# An antibody Fv against an acidic helix of a Bacteroidota lipoprotein

An aspartate in a helix, flanked by other acidic side chains, marked the center of the binding site on this periplasmic or secreted lipoprotein from Bacteroidota. Lysines, nearby loops and the target's N-terminus made up the rim.

Target sequence: MSNPLKNIPLKTFRQFLTHQGLKCIRHSGGHEIWSRHDLTRPVPLQSHIDPVPEFIVKTILKTIKASKEDYIDFLENG

Starting antibody Fv: VH: QITLKESGPTLVKPTQTLTLTCTFSGFSPSSKYMRFSWIRQPPGKALEWLASIYLELDETYNPSLKSRLTVTKDTSKNQVVLTMTNMDPVDTATYYCARTRFRAFDYWGQGTLVTVSS VL: DIQMTQSPSSLSTSVGDRVTITCRASQDVFPKLAWYQQKPGKAPKLLIYDASTLHSGVASRFSGSGSGTDFTFTISSLQPEDVATYFCQQGMDDPYTFGQGTKLEIK

The predicted pose of the binder on its target:
């Protein structure tokens, strides 16, 4: 029914990435670059786009091996 | 205190349909994205995930059993219901209801043994 | 389906010893690997999720590590109440699958 990946506030999405074990390792050109030791490529996030576009959310979830359910469960406990 | 309890028949004949109910309590009133799963354990064997359901979203099923499984909810009664059709002696197991978070199962009911026998 | 293989199948050791149990997945499941304790006649109890995150209320002597397909569960100093079967579970792909278990006993 509702789409939980729509209209995610940028601040909330950063908190989710931290919860998933990522760290912001640098900023470059309006992007934050996030990483985790098991990932083969960096995760860019536009630091000025709020809310985060849904297709970006889906792309990042796939890259970090997370699911919609992981995000929903994160919201349940903040 | 979070609790889950499975209820339903303990003996089912082959080909019959099993209906199990999970009654849950102790969750925060502000919780709205609760997810529950049904998991079974044949005697002496590994656990097998059957299905999951969100109280406000859709269900997912074990692909190998999907044609036999239906999970429904009744939030007014704090219940999740499993229906499994065409039971067979190989389906004899302890059936558990569990809360699901982060794709793991953090609270479990005590389980109910269901025996499928003539 | 992702196969989960545990080693050893059983283990007997002394109170105070370090216990190590391994779990191997047939494909990459990191970080969605959980560890459970199950005592006879009881439901499983979640100890660790997301490979290394200790579940609320779980004693700090329990820990998990690993990445990719290879995961390790450790009890730093075995206590009498830790006698149980321990097993892993992957949540990366449907269906979620469980290891066959490791029975832990005290000498």
């Amino acid at each position: 029914m509702s789409n939980p990946l729509k209209n995610i506030p940028l601040k909330t999405f950063r908190q989710f990435l931290t919860h998933q074990g990522l760290k912001c390792i640098r900023h470059s050109g309006g992007h934050e670059i996030w990483s985790r030791h098991d990932l083969t490529r960096p995760v860019p996030l536009q630091s000025h786009i709020d809310p985060v576009p849904e297709f970006i959310v889906k792309t990042i979830l796939k890259t970090i091996k997370a699911s919609k359910e992981d995000y929903i469960d994160f919201l349940e406990n903040g | 205190q979070i609790t889950l309890k499975e209820s339903g028949p303990t003996l089912v004949k082959p080909t019959q349909t099993l209906t199990l109910t999970c009654t849950f309590s102790g969750f925060s009133p502000s919780s709205k994205y609760m997810r529950f799963s049904w998991i079974r354990q044949p005697p002496g064997k590994a656990l097998e995930w059957l299905a999951s359901i969100y109280l406000e979203l859709d269900e997912t099923y074990n692909p190998s059993l999907k044609s036999r499984l239906t999970v429904t909810k009744d939030t007014s009664k704090n219940q999740v219901v499993l229906t499994m059709t065409n039971m067979d002696p190989v389906d004899t197991a302890t059936y558990y209801c569990a809360r699901t978070r982060f794709r793991a199962f953090d609270y479990w009911g005590q389980g109910t043994l269901v025996t499928v026998s003539s | 389906d992702i196969q989960m293989t545990q080693s050893p199948s059983s283990l007997s050791t002394s109170v105070g010893d370090r216990v190590t149990i391994t779990c191997r997945a047939s494909q990459d499941v990191f970080p969605k690997l959980a560890w459970y304790q199950q005592k006879p006649g009881k439901a499983p109890k979640l100890l660790i999720y997301d490979a290394s995150t200790l579940h609320s209320g779980v004693a700090s002597r329990f820990s998990g590590s690993g990445s990719g397909t290879d995961f390790t569960f450790t009890i730093s100093s075995l206590q009498p109440e830790d006698v149980a079967t321990y097993f892993c579970q992957q949540g990366m792909d449907d269906p979620y699958t469980f290891g066959q278990g490791t029975k832990l006993e005290i000498k």

Residues are numbered sequentially along each chain, not by an antibody scheme. Every structure and every effect on binding was computed by a predictive model, and none was measured.

In the starting design, that central aspartate, target D73, met heavy-chain R35, R101 and F102. Heavy-chain Y33 and Y54 lay against target I72, while heavy-chain R103 and light-chain K32 paired with target D70. Each variant was made from the best design so far, called the working design, and compared with it.

## Around target D73

Against the starting design, heavy-chain F102L likely lost on binding by a wide margin. The phenylalanine, in CDR-H3, had rested against target H19, D73 and F74 and formed a backbone hydrogen bond to D73. With leucine, the model could not place the antibody reliably, so there were no new contacts to read. A branched aliphatic side chain may have suited this spot less well than a flat ring. The swap was dropped.

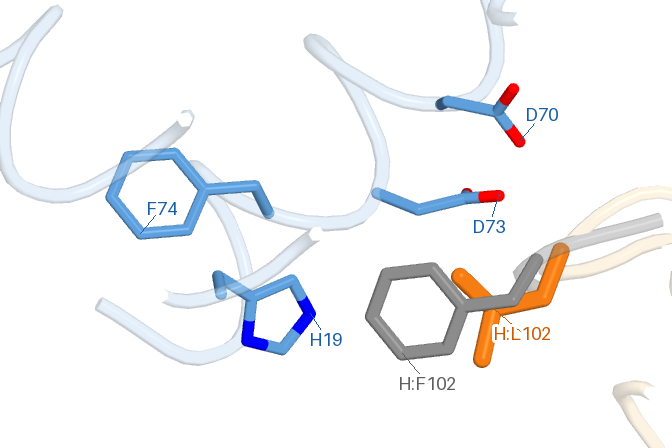
Heavy-chain F102L, with the old side chain in gray, the new one in orange, and target H19, D70, D73 and F74 in blue. Each close-up shows one of several predicted models, with close polar atoms joined by dashes; the text counts only contacts that most of the models share.

Our model estimated that heavy-chain F102H with light-chain K32Y greatly diminished binding. Histidine put a smaller, more polar ring at the position facing target H19 and F74, and tyrosine removed the CDR-L1 charge that had paired with target D70. No dependable complex emerged, and the loss could not be assigned to either swap alone. The working design stayed as it was.

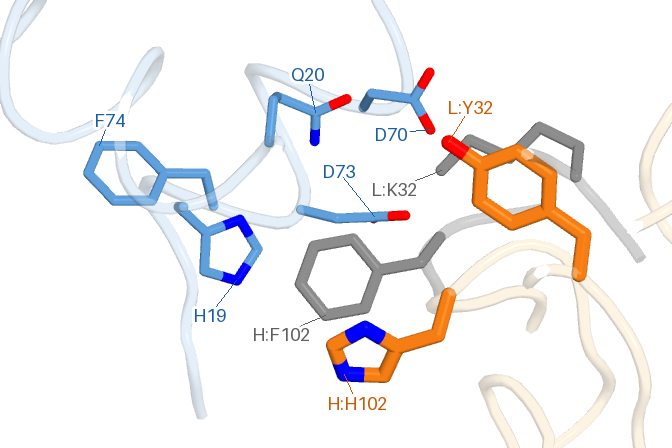
Heavy-chain F102H and light-chain K32Y, with target H19, Q20, D70, D73 and F74.

Heavy-chain R35D gave a much worse predicted binder. This CDR-H1 arginine had leaned on target E69 and formed a salt bridge with target D73. The variant's binding position was uncertain, but a carboxylate facing those acidic residues would plausibly have been repelled. Arginine was retained.

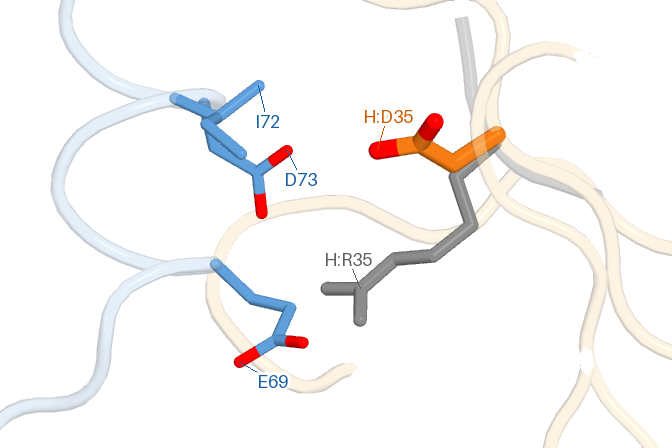
Heavy-chain R35D, with the variant laid onto the earlier design's pose beside target E69, I72 and D73.

Against the working design, heavy-chain F102H with heavy-chain D106L likely won on binding. Histidine kept the backbone hydrogen bond to target D73 but gave up the phenylalanine's packing. Position 106, also in CDR-H3, had no steady contact with the target before or after.

The interface rearranged around these swaps. Salt bridges appeared from heavy-chain D58 to target K68, heavy-chain R99 to target E76, and heavy-chain R101 to target D73. Heavy-chain K32 and Y33 lost their backbone hydrogen bonds to target E76, and light-chain F30 left target H37. Removing a negative charge from CDR-H3 may have freed its arginines to engage the acidic helix, though neither swap was tested alone. Both were carried forward.

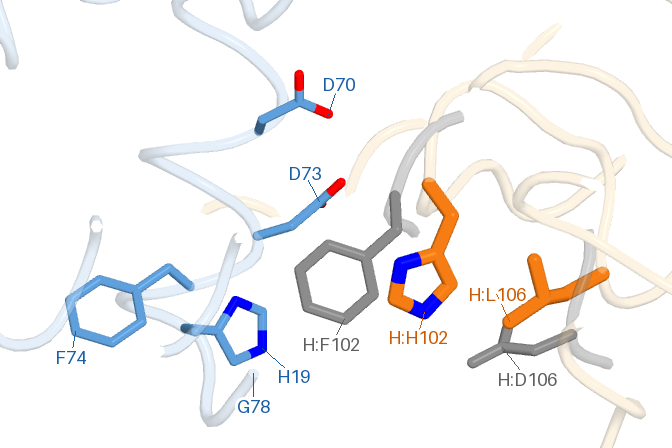
Heavy-chain F102H and D106L, with target H19, D70, D73, F74 and G78.

## The stretch from target K65 to I72

Our model estimated that heavy-chain Y33F with heavy-chain D58R sharply diminished binding. The CDR-H1 tyrosine had covered target I72, and the CDR-H2 aspartate had paired with target K68. The variant yielded no trustworthy pose. Placing arginine opposite a lysine was a plausible cause, but the missing tyrosine hydroxyl could also have mattered. Neither swap was kept.

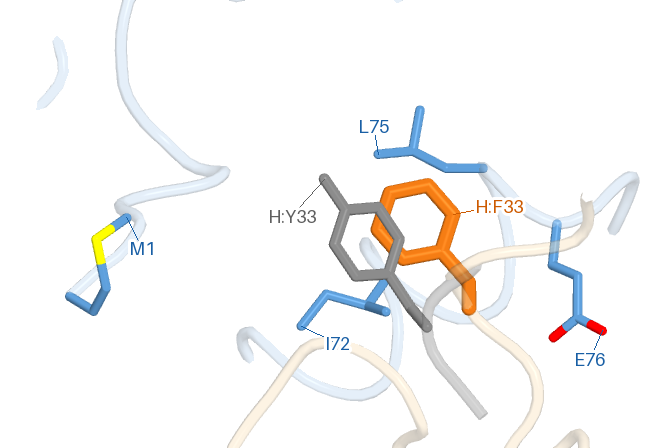
Heavy-chain Y33F, with target M1, I72, L75 and E76.

Heavy-chain R103M made a far worse binder in the prediction. This CDR-H3 arginine had hydrogen-bonded to target S67 and the backbone of target K65, lain along target E69, and formed a salt bridge with target D70. The model found no convincing placement for the variant. Methionine offers a long side chain without the charge or hydrogen-bond donors, which suggested that the guanidinium group was what counted. Arginine stayed.

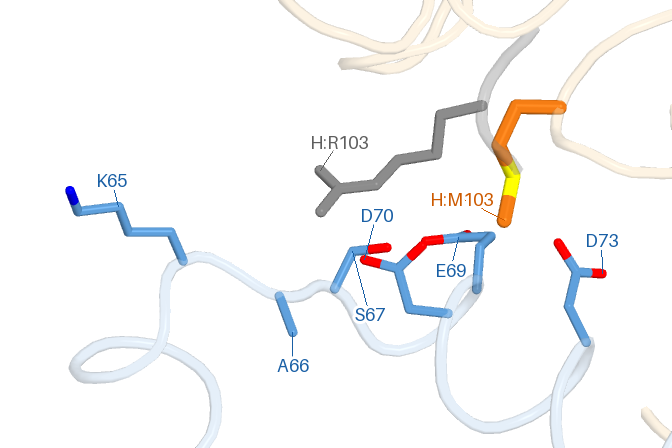
Heavy-chain R103M, with target K65, A66, S67, E69, D70 and D73.

Against the working design, light-chain P31K likely won on binding by a large margin. Neither proline nor lysine at this CDR-L1 position touched the target consistently, but neighboring light-chain F30 gained packing against target R36 and K65. Releasing the proline's backbone constraint may have let the loop settle, and extra positive charge may have suited the acidic site. The contacts could not separate these explanations. The swap entered the working design.

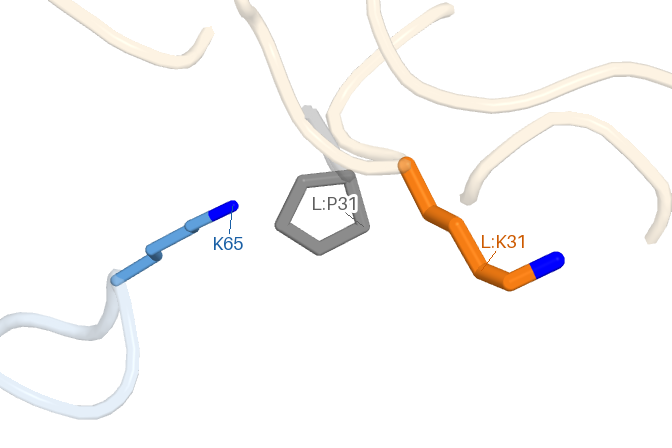
Light-chain P31K, with target K65.

## CDR-H2 and CDR-H3 along the helix

Our model estimated that heavy-chain Y54F strongly diminished binding. Phenylalanine sat against target E69 and I72 just as the CDR-H2 tyrosine had, while farther away heavy-chain R99 lost its salt bridge with target E76. The local contacts did not explain why removing a hydroxyl cost so much. Tyrosine was retained.

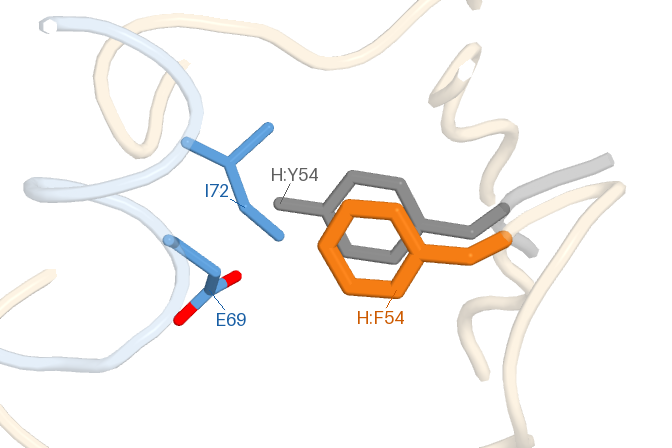
Heavy-chain Y54F, with target E69 and I72.

Heavy-chain R101L with heavy-chain L106D produced a much worse predicted binder. The arginine had formed salt bridges with target D73 and E76 and a hydrogen bond to the D73 backbone, whereas leucine only grazed target D73 and N77. The restored aspartate at position 106 made no lasting target contact.

The bridges from heavy-chain D58 to target K68 and from heavy-chain R99 to target E76 also disappeared, and new contacts from heavy-chain S31 and Y33 to target E76 did not compensate. Those bridges had first appeared in the variant that removed heavy-chain D106, consistent with an indirect role for that position. Both swaps made CDR-H3 less positive, and their effects could not be separated. Both were discarded.

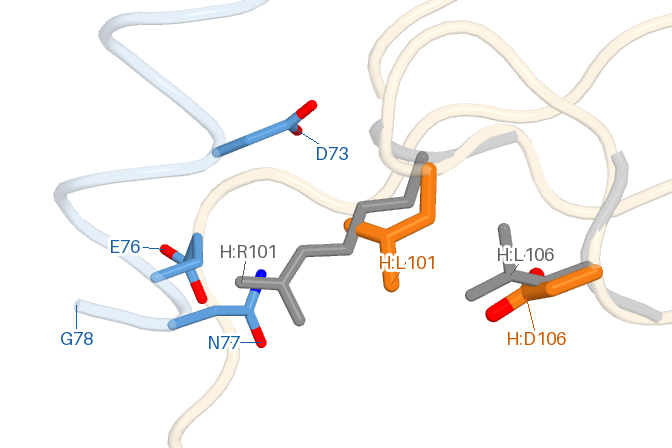
Heavy-chain R101L and L106D, with target D73, E76, N77 and G78.

Against the working design, heavy-chain Y54N with heavy-chain E56M likely lost heavily on binding. Where tyrosine had covered target E69 and I72, the shorter asparagine scarcely reached I72. Methionine brushed target M1 from a CDR-H2 position that had made no steady contact.

Heavy-chain Y33 gained packing with target L75 and E76, and heavy-chain R35 took over from heavy-chain R101 in bridging to target D73. Heavy-chain D58 and light-chain D28 lost their bridges to target K68 and K65, respectively. The result fitted a need for tyrosine at position 54, although the methionine may have contributed. The pair was dropped.

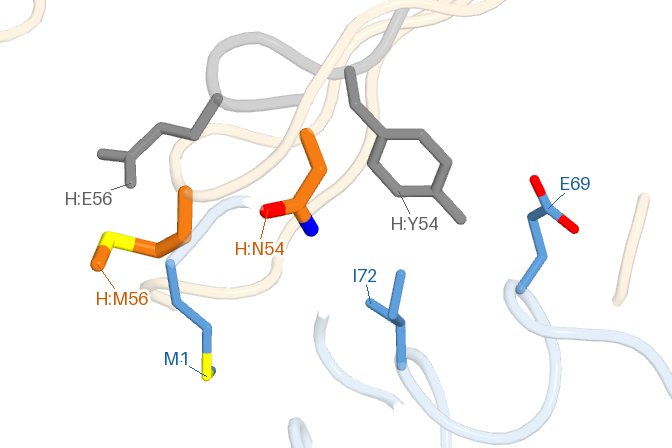
Heavy-chain Y54N and E56M, with target M1, E69 and I72.

## The target's N-terminus

Our model estimated that heavy-chain L57H diminished binding. The CDR-H2 leucine had nestled against target S2 and P4, and histidine exchanged that packing for a hydrogen bond to S2. Heavy-chain Y33 and R103 gained contact with target L75 and D70, respectively, but heavy-chain R101 lost its salt bridge with target D73. The new polar contact apparently did not make up for the nonpolar fit against the proline, and leucine stayed.

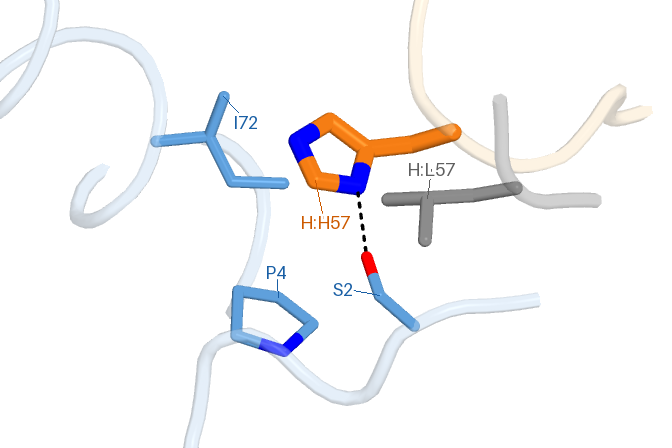
Heavy-chain L57H, with target S2, P4 and I72.

Heavy-chain L57D gave a worse predicted binder. Aspartate lay against target M1 in place of S2 and P4, with no other contact changes. Both polar replacements had now given up target P4, suggesting that this patch preferred a hydrophobic partner. The working design was unchanged.

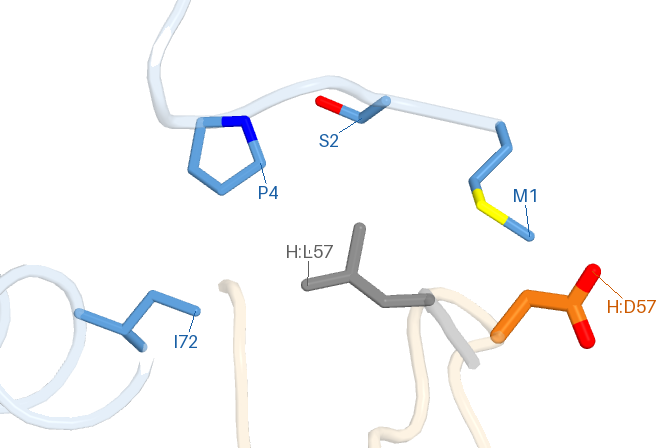
Heavy-chain L57D, with target M1, S2, P4 and I72.

## Target K65, K68 and E76 at the edges

Against the working design, light-chain D28E likely lost a great deal on binding. The CDR-L1 aspartate had formed a salt bridge with target K65, and with glutamate the model could not settle on a complex. Since the charge was preserved, side-chain length or loop shape may have been responsible, but there were no contacts to confirm it. Aspartate was kept.

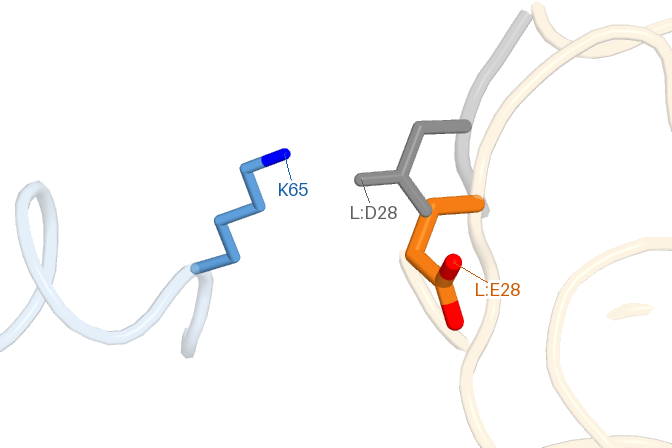
Light-chain D28E, with target K65.

Our model estimated that heavy-chain S31T with light-chain K32Y boosted binding. In CDR-H1, threonine only skimmed target E76, as serine had. In CDR-L1, tyrosine replaced the lysine's salt bridge to target D70 with a hydrogen bond to the backbone of target K65. That target lysine also lost its bridge with light-chain D28 and its packing with light-chain M92.

The visible changes centered on the tyrosine, but they did not clearly explain the gain, and neither swap was isolated. Light-chain K32Y had earlier belonged to a strongly disfavored variant, so its effect probably depended on the surrounding sequence. Both swaps were carried forward.

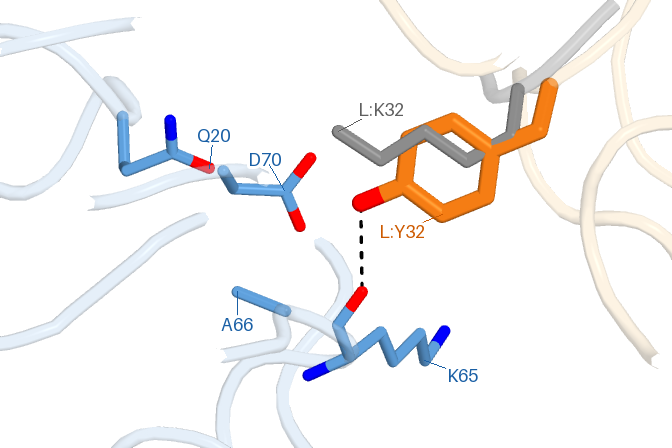
Light-chain K32Y, with target Q20, K65, A66 and D70.

Heavy-chain D58F with heavy-chain R99Y made a far worse binder in the model. Phenylalanine lay against target P4 and K68, replacing the salt bridge to K68. In CDR-H3, tyrosine lost the arginine's bridge to target E76 and found no steady partner. The antibody shifted: heavy-chain Y33 left target S2 and P4 for E76, and heavy-chain L57 also lost target P4. Aromatic bulk seemed a poor substitute for matched charges, though each swap's share was unknown. Neither was adopted.

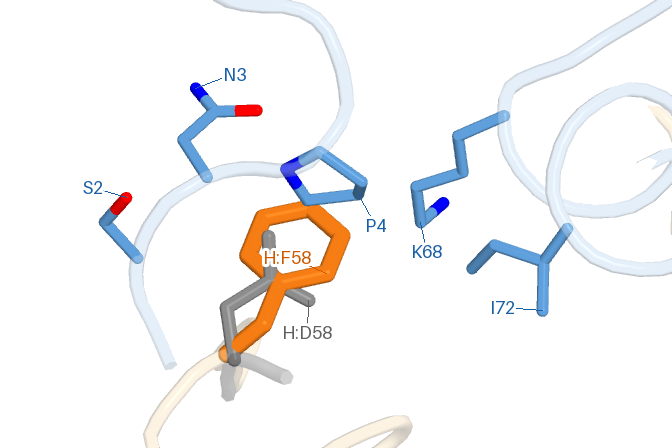
Heavy-chain D58F, with the old binder laid onto the new pose beside target S2, N3, P4, K68 and I72.

## The whole interface

The best design overall carried heavy-chain S31T, F102H and D106L with light-chain P31K and K32Y. It was predicted to bind far better than the starting design, and its interface was modelled with confidence.

Final antibody Fv: VH: QITLKESGPTLVKPTQTLTLTCTFSGFSPSTKYMRFSWIRQPPGKALEWLASIYLELDETYNPSLKSRLTVTKDTSKNQVVLTMTNMDPVDTATYYCARTRHRAFLYWGQGTLVTVSS VL: DIQMTQSPSSLSTSVGDRVTITCRASQDVFKYLAWYQQKPGKAPKLLIYDASTLHSGVASRFSGSGSGTDFTFTISSLQPEDVATYFCQQGMDDPYTFGQGTKLEIK

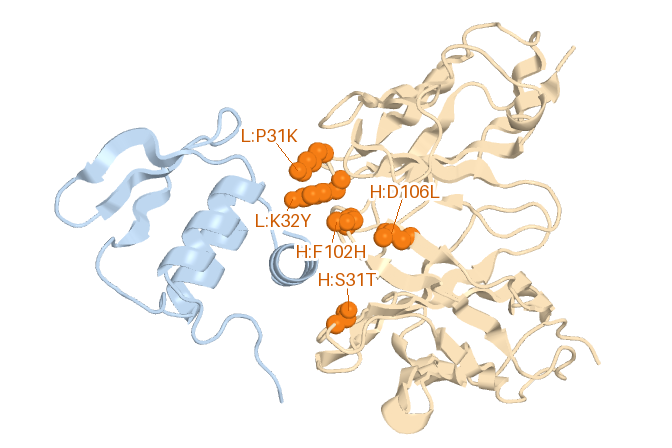
The whole final complex, with the target in pale blue, the binder in pale orange, and side chains that differ from the start as orange spheres.

The predictions favored a positively charged CDR-H3 against the acidic helix: heavy-chain R99 at target E76, heavy-chain R101 at target D73 and E76, and heavy-chain R103 at target S67 and D70. Heavy-chain position 102 held a backbone hydrogen bond to target D73 with either phenylalanine or histidine, the latter favored in designs that also had leucine at heavy-chain 106.

Beside these charges, the model preferred heavy-chain Y33 and Y54 over target I72, a hydrophobic heavy-chain L57 against target S2 and P4, and an acidic heavy-chain D58 opposite target K68. Light-chain F30 covered target D38 and K65, and light-chain Y32 bonded to the K65 backbone. Lysine was strongly favored over proline at light-chain 31 despite having no steady contact of its own.

The predictions argued against removing the CDR-H3 arginines, putting an acid at heavy-chain 35, placing leucine at heavy-chain 102, or making heavy-chain 57 polar. They also warned against assuming that conservative swaps were safe, since heavy-chain Y54F and light-chain D28E each carried a large predicted cost.